A tryptophan at the end of a helix is the landmark of this site on a DUF7673 domain-containing protein from Paraburkholderia. The binder is an antibody Fv.

Target: MSTHDPFAAFMNKVLRGYPHNQSLIDEGRVALRRLYEFALGDTGESCVIAMVLLGLYDATRFPLPVQELRMLDRTLIDDVLRVLRMDLLAGSANIHHYFWGGEKIFEHLAKFWDFGE

Starting Fv: VH: EVQLQESGPSLVKPSQTLSLTCSVTGDSVTNELLSWIRKFPGNKLEYMGYISVSGSTYYHPSLKSRISITRDTSKNQYYLQLNSVTTEDTATYYCASGNPKVWGAGTTVTVSS VL: DIVLTQSPATLSVTPGDSVSLSCRASQSVRFFLHWYQQKSHESPRLLIKYTSQLESGIPSRFSGSGSGTDFTLSINSVETEDFGMYFCQQFYSSPRTFGGGTKLEIK

Predicted complex (target, then binder):
Amino acid sequence: MSTHDPFAAFMNKVLRGYPHNQSLIDEGRVALRRLYEFALGDTGESCVIAMVLLGLYDATRFPLPVQELRMLDRTLIDDVLRVLRMDLLAGSANIHHYFWGGEKIFEHLAKFWDFGE
Amino acid sequence: EVQLQESGPSLVKPSQTLSLTCSVTGDSVTNELLSWIRKFPGNKLEYMGYISVSGSTYYHPSLKSRISITRDTSKNQYYLQLNSVTTEDTATYYCASGNPKVWGAGTTVTVSS
Amino acid sequence: DIVLTQSPATLSVTPGDSVSLSCRASQSVRFFLHWYQQKSHESPRLLIKYTSQLESGIPSRFSGSGSGTDFTLSINSVETEDFGMYFCQQFYSSPRTFGGGTKLEIK
Repeated sequence: MSTHDPFAAFMNKVLRGYPHNQSLIDEGRVALRRLYEFALGDTGESCVIAMVLLGLYDATRFPLPVQELRMLDRTLIDDVLRVLRMDLLAGSANIHHYFWGGEKIFEHLAKFWDFGE
Repeated sequence: EVQLQESGPSLVKPSQTLSLTCSVTGDSVTNELLSWIRKFPGNKLEYMGYISVSGSTYYHPSLKSRISITRDTSKNQYYLQLNSVTTEDTATYYCASGNPKVWGAGTTVTVSS
Repeated sequence: DIVLTQSPATLSVTPGDSVSLSCRASQSVRFFLHWYQQKSHESPRLLIKYTSQLESGIPSRFSGSGSGTDFTLSINSVETEDFGMYFCQQFYSSPRTFGGGTKLEIK
């Protein structure tokens, strides 16, 4: 097959999709799972992490006060930044779609913290 | 709607183990953050610990050597075990869910010989 | 541990009075503070969550304010059903702690 076929070259680029984005998605998914587990704690940092995740899920119901991120330790803020890079720069799906049954999982998190009256 | 009810002995002798049960209705114990809180004579409240949705536990540092919080999903119950009690453990014990939002009715436990 | 100091310990009032109950934290708890009411022979009831958010079903005469280390629960026009104990509780850091309580009693 000829390698000078421009249509075939275009289709190969499209089928490979997001090569620069795959690293962001891989790192973001791992960070997202760590953050979700942490959000099911019972401290102020856990609450702020829950606010971040729910804000990405449904910003109308769950506004995020961005200044509250300042209380997070470095490890948590690094994971938040990984999730934000995935969500904003690489991913085409809403944050809850990275979990099986994600809507139920995020609605549980909202109920857990009694957010969103 | 989640409802919580404590059960267990009202009198326990010093050095024995206090064992309390919280029965949960209206939702699964695996869907709730479930805690034990006690109120001493004189109206002092102490957050004793919790069991999370994932089954992870947290215990107040002053109790960590003698407290255990567990759950049984088939019975939809969770439990407090407090070892080596003294008269200082005399209190009203509450189970609670959320942060906390829903409280049980409370059960008064006296530690006395 | 973060210590919450509530004052006054006892507040004697006549129904219809407006009152303020104080909770002071030994270090900043930002807005991670809840208020509870406990009437005689009842379990505690959540009144105010996250410093100032009124819990569903709580009368609008209750309000919360403050931040950081200084918090206030206000009751506008106390009713006879409001007498009892009031506790603040922080969850900013472990261990979670409660204040010593304020007893609201009839004069």

Structures and binding effects here are all computed, and none is measured. Numbering is sequential along each chain: H: is heavy, L: is light, and target residues have no prefix.

Initially, the Fv's light-chain aromatics cover Gly44, Cys47, Met51, Met71 and the landmark Trp113, while its heavy chain meets Phe112. Basic side chains pair with Asp42, Glu68 and Asp114. Each design mutates the best so far, the parent, and replaces it only by ranking better.

## Design 1: heavy-chain charges

With H:asparagine 31 to aspartate, H:glutamate 32 to asparagine and H:tyrosine 50 to lysine, the design ranks worse. The first two only graze His108 and Lys111 in the parent, while H:Tyr50 rests against Asp42. Lysine could in principle pair with that acid, but the mutant cannot be placed reliably, leaving the cause open.

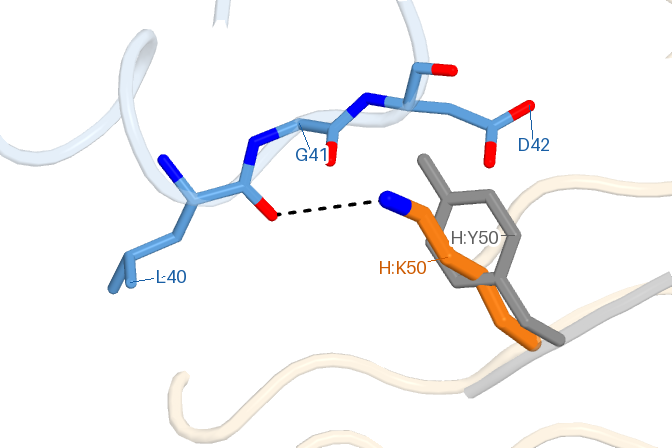
H:tyrosine 50 to lysine near Leu40, Gly41 and Asp42, with the old side chain gray, the new orange and target residues blue. In every panel, a dashed line is a polar contact in that particular model; a bond that most other predictions lack is treated as absent in the text.

## Design 2: three light-chain loops

Combining L:phenylalanine 32 to tryptophan, L:tyrosine 50 to serine and L:arginine 96 to lysine gives a far poorer predicted binder. L:Phe32 lies on Gly44, Cys47 and Met71, and L:Arg96 pairs with Asp42. L:Tyr50 covers Cys47 and Phe115 and hydrogen-bonds to the Trp113 backbone. The new binding mode is uncertain, but enlarging one ring and deleting another plausibly spoils the fit around Cys47.

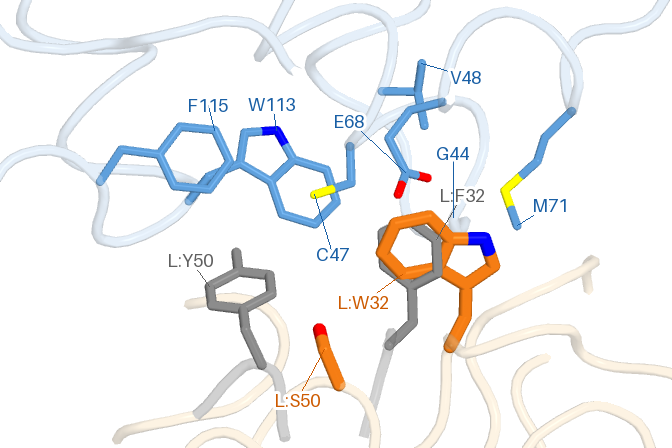
L:phenylalanine 32 to tryptophan and L:tyrosine 50 to serine, with Cys47, Met71, Trp113 and Phe115.

## Design 3: CDR-L1

L:arginine 30 to proline plus L:phenylalanine 32 to tyrosine is expected to hurt greatly. No dependable pose emerges. Proline cannot reproduce the arginine's salt bridge to Glu68, and tyrosine brings a hydroxyl to a largely nonpolar patch. Either could be responsible.

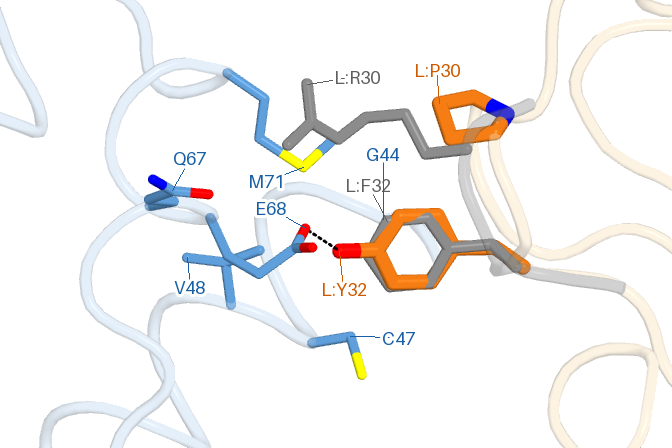
L:arginine 30 to proline and L:phenylalanine 32 to tyrosine, near Cys47, Glu68 and Met71.

## Design 4: two glutamates and a proline

After H:tyrosine 50 to glutamate, L:arginine 30 to glutamate and L:phenylalanine 91 to proline, predicted binding is much weaker. The mutant's position is unresolved, but in the parent's arrangement the new acids would face Asp42 and Glu68. Proline also removes a ring touching Cys47 and Trp113, and may disturb that position's backbone hydrogen bond with Gly44.

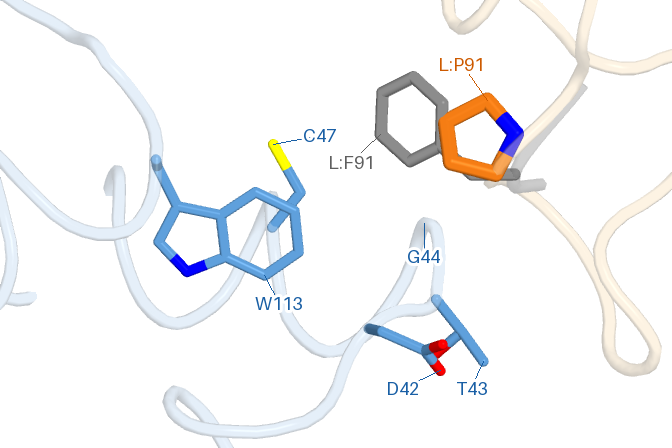
L:phenylalanine 91 to proline, overlaid on the parent's pose beside Gly44, Cys47 and Trp113.

## Design 5: both CDR1 loops

H:asparagine 31 to lysine, L:arginine 30 to glutamate and L:phenylalanine 31 to isoleucine together rank far worse, without a trustworthy pose. The charge facing Glu68 is again reversed. Isoleucine may also fall short of Met51 and Glu68, which the flat ring of L:Phe31 reaches.

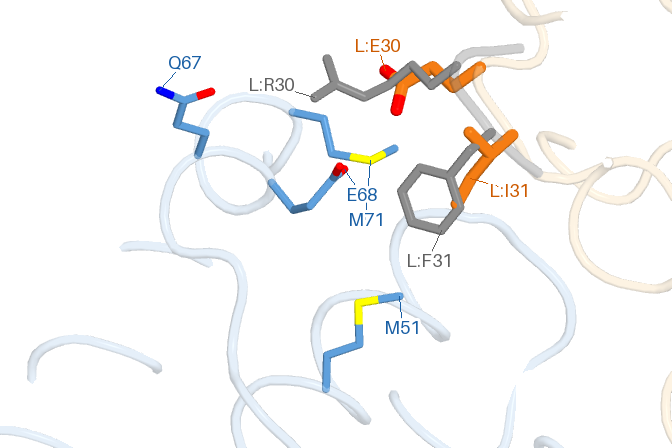
L:arginine 30 to glutamate and L:phenylalanine 31 to isoleucine, with Met51, Glu68 and Met71.

## Design 6: CDR-H1 and CDR-H3

Changing H:asparagine 31 to glutamate and H:asparagine 99 to proline weakens predicted binding. H:Asn99 sits against Trp113 and hydrogen-bonds to the Phe112 backbone. Proline has no hydrogen-bond donor and constrains the loop, though the mutant's placement is too uncertain to confirm that explanation.

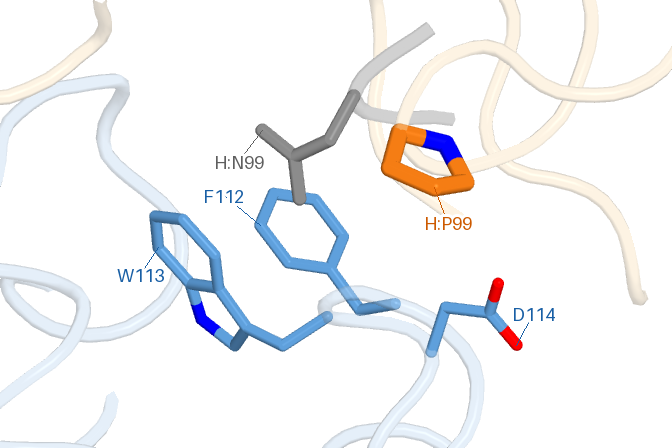
H:asparagine 99 to proline beside Phe112, Trp113 and Asp114.

## Design 7: larger side chains

The set H:leucine 33 to tyrosine, L:phenylalanine 32 to tryptophan and L:serine 56 to leucine ranks much worse. L:Ser56 only brushes Glu117, whereas H:Leu33 already contacts Phe112 and L:Phe32 lies against the Gly44 helix. Crowding at those two positions is my guess, since no clear pose is found.

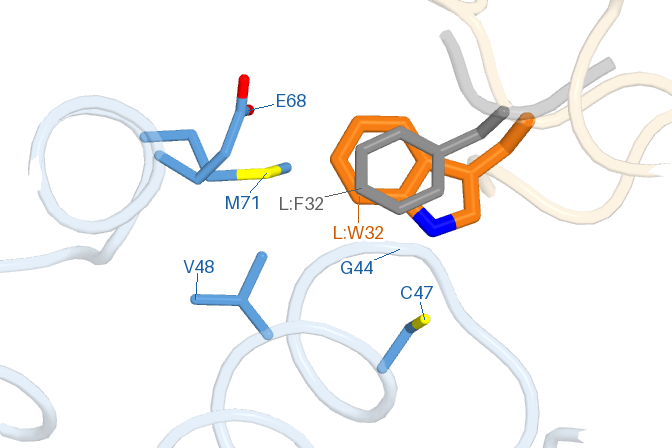
L:phenylalanine 32 to tryptophan, with Gly44, Cys47, Val48 and Met71.

## Design 8: around Asp42

With H:tyrosine 50 to phenylalanine, L:serine 94 to alanine and L:arginine 96 to lysine, predicted binding is essentially unchanged, so the parent stays. H:Phe50 still touches Asp42, and L:Ala94 remains marginal. L:Lys96 keeps contact with Asp42 but loses the salt bridge and backbone hydrogen bond. Elsewhere, H:Asn99 loses its bond to Phe112 and L:Arg30 leaves Met71. This tolerance suggests that L:Lys96 alone does not explain design 2.

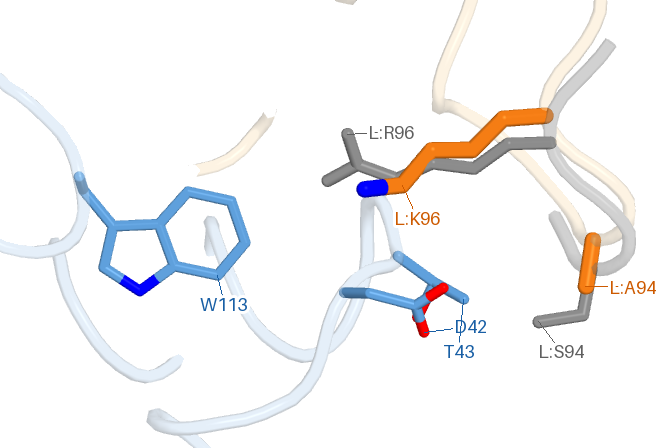
L:arginine 96 to lysine and L:serine 94 to alanine, near Asp42 and Thr43.

## Design 9: conservative substitutions

L:arginine 30 to lysine, L:tyrosine 50 to tryptophan and L:arginine 96 to lysine make a much poorer predicted binder, with no settled orientation. Since L:Lys96 is tolerated in design 8, suspicion falls on the others. Lysine may not span Glu68 and Met71 as arginine does, and tryptophan lacks the hydroxyl that probably bonds to the Trp113 backbone.

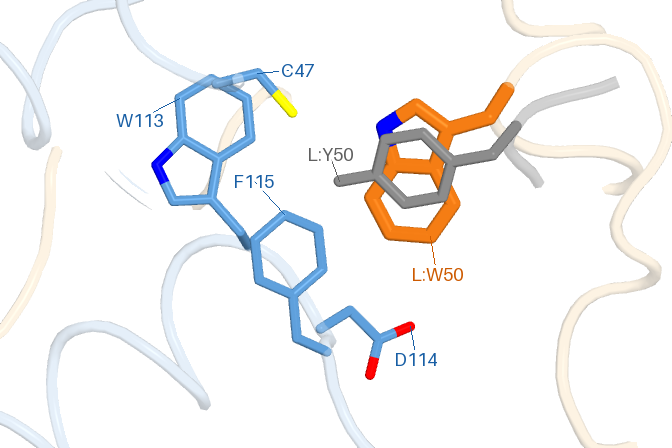
L:tyrosine 50 to tryptophan, with Cys47, Trp113 and Phe115.

## Design 10: ring swaps

Pairing L:tyrosine 50 to histidine with L:phenylalanine 91 to tyrosine is expected to hurt badly. Both original rings touch Cys47, and both replacements are more polar, which may suit that nonpolar surface poorly. The modelled complex is too doubtful to separate their effects.

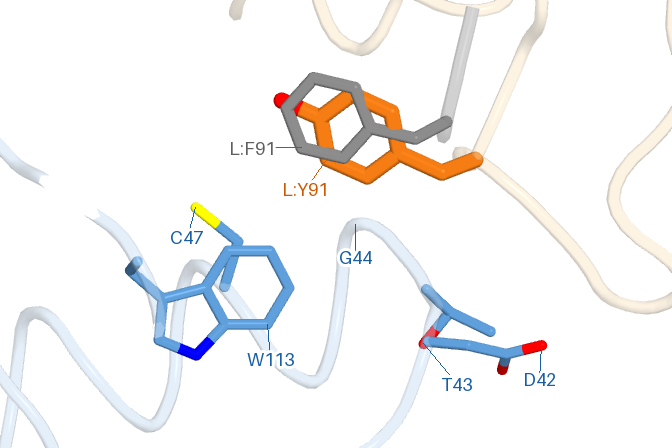
L:phenylalanine 91 to tyrosine beside Gly44, Cys47 and Trp113.

## Design 11: CDR-H3, CDR-L2 and CDR-L3

With H:glycine 98 to aspartate, L:glutamate 55 to lysine and L:tyrosine 92 to leucine, the design ranks better and becomes the parent. L:Glu55 puts a negative charge near Asp114, and lysine turns that into a salt bridge. This is the likeliest benefit, though it is not tested alone.

H:Asp98 reaches Phe112, which glycine does not. L:Leu92 gives up Met71 but keeps the backbone bond with Gly44. H:Lys101 gains a hydrogen bond to the Lys111 backbone, while H:Asp27 loses its Lys111 salt bridge and both H:Val53 and H:Asn99 let go of Phe112.

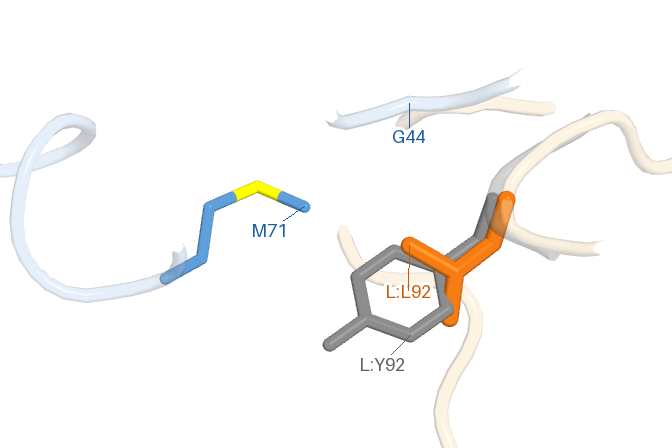
L:tyrosine 92 to leucine, with Gly44 and Met71.

## Design 12: heavy positions 27, 29 and 99

Predicted binding is weaker with H:aspartate 27 to glutamate, H:valine 29 to isoleucine and H:asparagine 99 to histidine. H:Glu27 merely skims Lys111, and position 29 stays off the target. Histidine contacts Trp113 just as asparagine does, so little is gained while H:Lys101 loses its packing against Asp114.

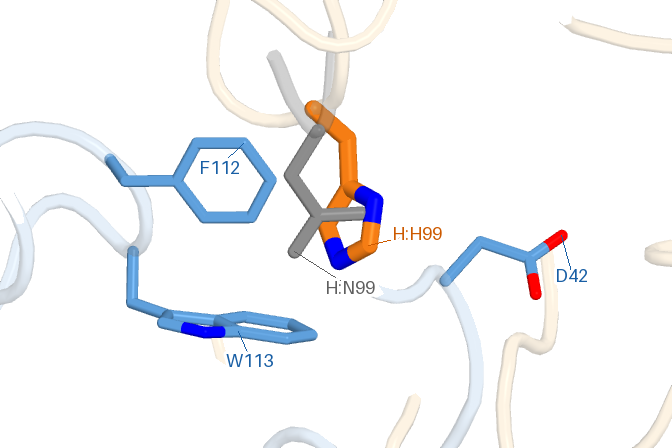
H:asparagine 99 to histidine, near Asp42, Phe112 and Trp113.

## Design 13: heavy positions 27 and 99

H:aspartate 27 to glutamate and H:asparagine 99 to histidine also rank worse than the parent, so the drop does not require H:Ile29. H:Glu27 finds no stable partner, H:His99 touches only Trp113, and the same H:Lys101 packing disappears.

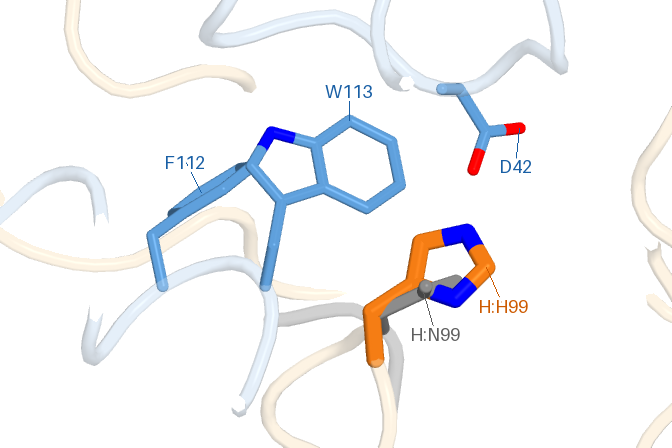
H:asparagine 99 to histidine, with Asp42, Phe112 and Trp113.

## Design 14: loops and framework

Introducing H:asparagine 31 to tyrosine, L:arginine 30 to serine and L:lysine 49 to glycine makes predicted binding far weaker. The parent's H:Asn31 backbone bonds to His108, L:Arg30 pairs with Glu68, and framework L:Lys49 holds Asp114 by both side chain and backbone. The mutant's pose is unreliable, but removing both positive charges probably costs it dearly.

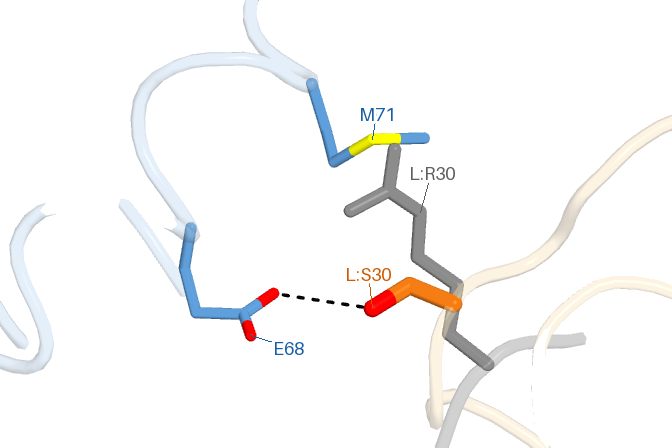
L:arginine 30 to serine beside Glu68 and Met71.

## Design 15: CDR-H3 neighbors

H:asparagine 99 to histidine with H:proline 100 to leucine is expected to help, and this becomes the parent. Histidine now hydrogen-bonds to Asp42 and nestles against it, Phe112 and Trp113. L:Lys55 adds packing on Asp114, while L:Ser94 and L:Arg96 lose hydrogen bonds to Asp42.

Position 100 makes no lasting target contact either way. Replacing proline may free the loop to seat the histidine, although the absence of H:Glu27 also distinguishes this from designs 12 and 13.

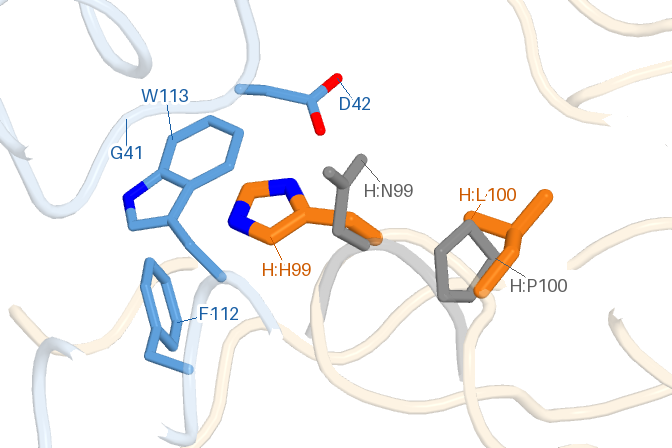
H:asparagine 99 to histidine and H:proline 100 to leucine, with Asp42, Phe112 and Trp113.

## Design 16: beside Phe112

H:leucine 33 to arginine plus H:aspartate 98 to threonine yields a far poorer predicted binder. Leucine touches both Asp42 and Phe112. Arginine gains a salt bridge to Asp42 and hydrogen bonds to the Leu40 and Gly41 backbones, but abandons Phe112, which threonine still contacts. H:Val53 leaves Leu40, and L:Lys55 loses its packing on Asp114. The new polar bonds apparently do not repay the lost packing, though the threonine may share the blame.

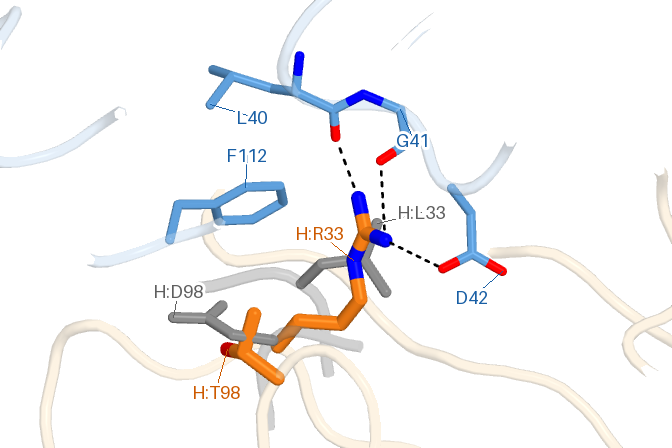
H:leucine 33 to arginine and H:aspartate 98 to threonine, with Leu40, Gly41, Asp42 and Phe112.

## The resulting Fv

Design 15 is the best overall, carrying H:Asp98, H:His99, H:Leu100, L:Lys55 and L:Leu92. It ranks far better than the start, with moderate confidence in its predicted interface.

Final Fv: VH: EVQLQESGPSLVKPSQTLSLTCSVTGDSVTNELLSWIRKFPGNKLEYMGYISVSGSTYYHPSLKSRISITRDTSKNQYYLQLNSVTTEDTATYYCASDHLKVWGAGTTVTVSS VL: DIVLTQSPATLSVTPGDSVSLSCRASQSVRFFLHWYQQKSHESPRLLIKYTSQLKSGIPSRFSGSGSGTDFTLSINSVETEDFGMYFCQQFLSSPRTFGGGTKLEIK

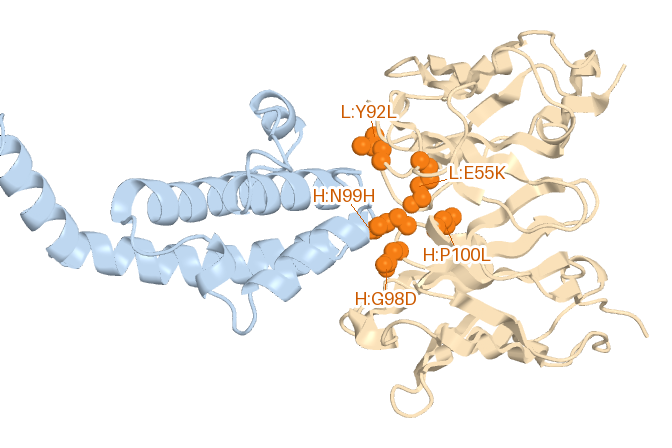
The final complex, with the target pale blue, the binder pale orange and side chains differing from the start as orange spheres.

## What this target wants

The predictions favor a closely fitted aromatic core of L:Phe31, L:Phe32, L:Tyr50 and L:Phe91 over Cys47, Met51, Met71, Trp113 and Phe115. L:Leu92 can supply the backbone bond to Gly44 without a ring. Around that core, they favor L:Arg30 at Glu68 and lysines L:49, L:55 and H:101 at Asp114. On the heavy side they favor H:Leu33 and H:Asp98 against Phe112, with H:His99, accompanied by H:Leu100, reaching from Asp42 to Trp113. Asp42 appears to accept tyrosine or phenylalanine at H:50 and arginine or lysine at L:96.

Since the mutations come in groups, these single-position preferences are inferences. The predictions argue against resizing the core rings or making them more polar, facing the target's acids with more acids, removing their basic partners at L:30 and L:49, and trading packing on Phe112 for extra polar bonds.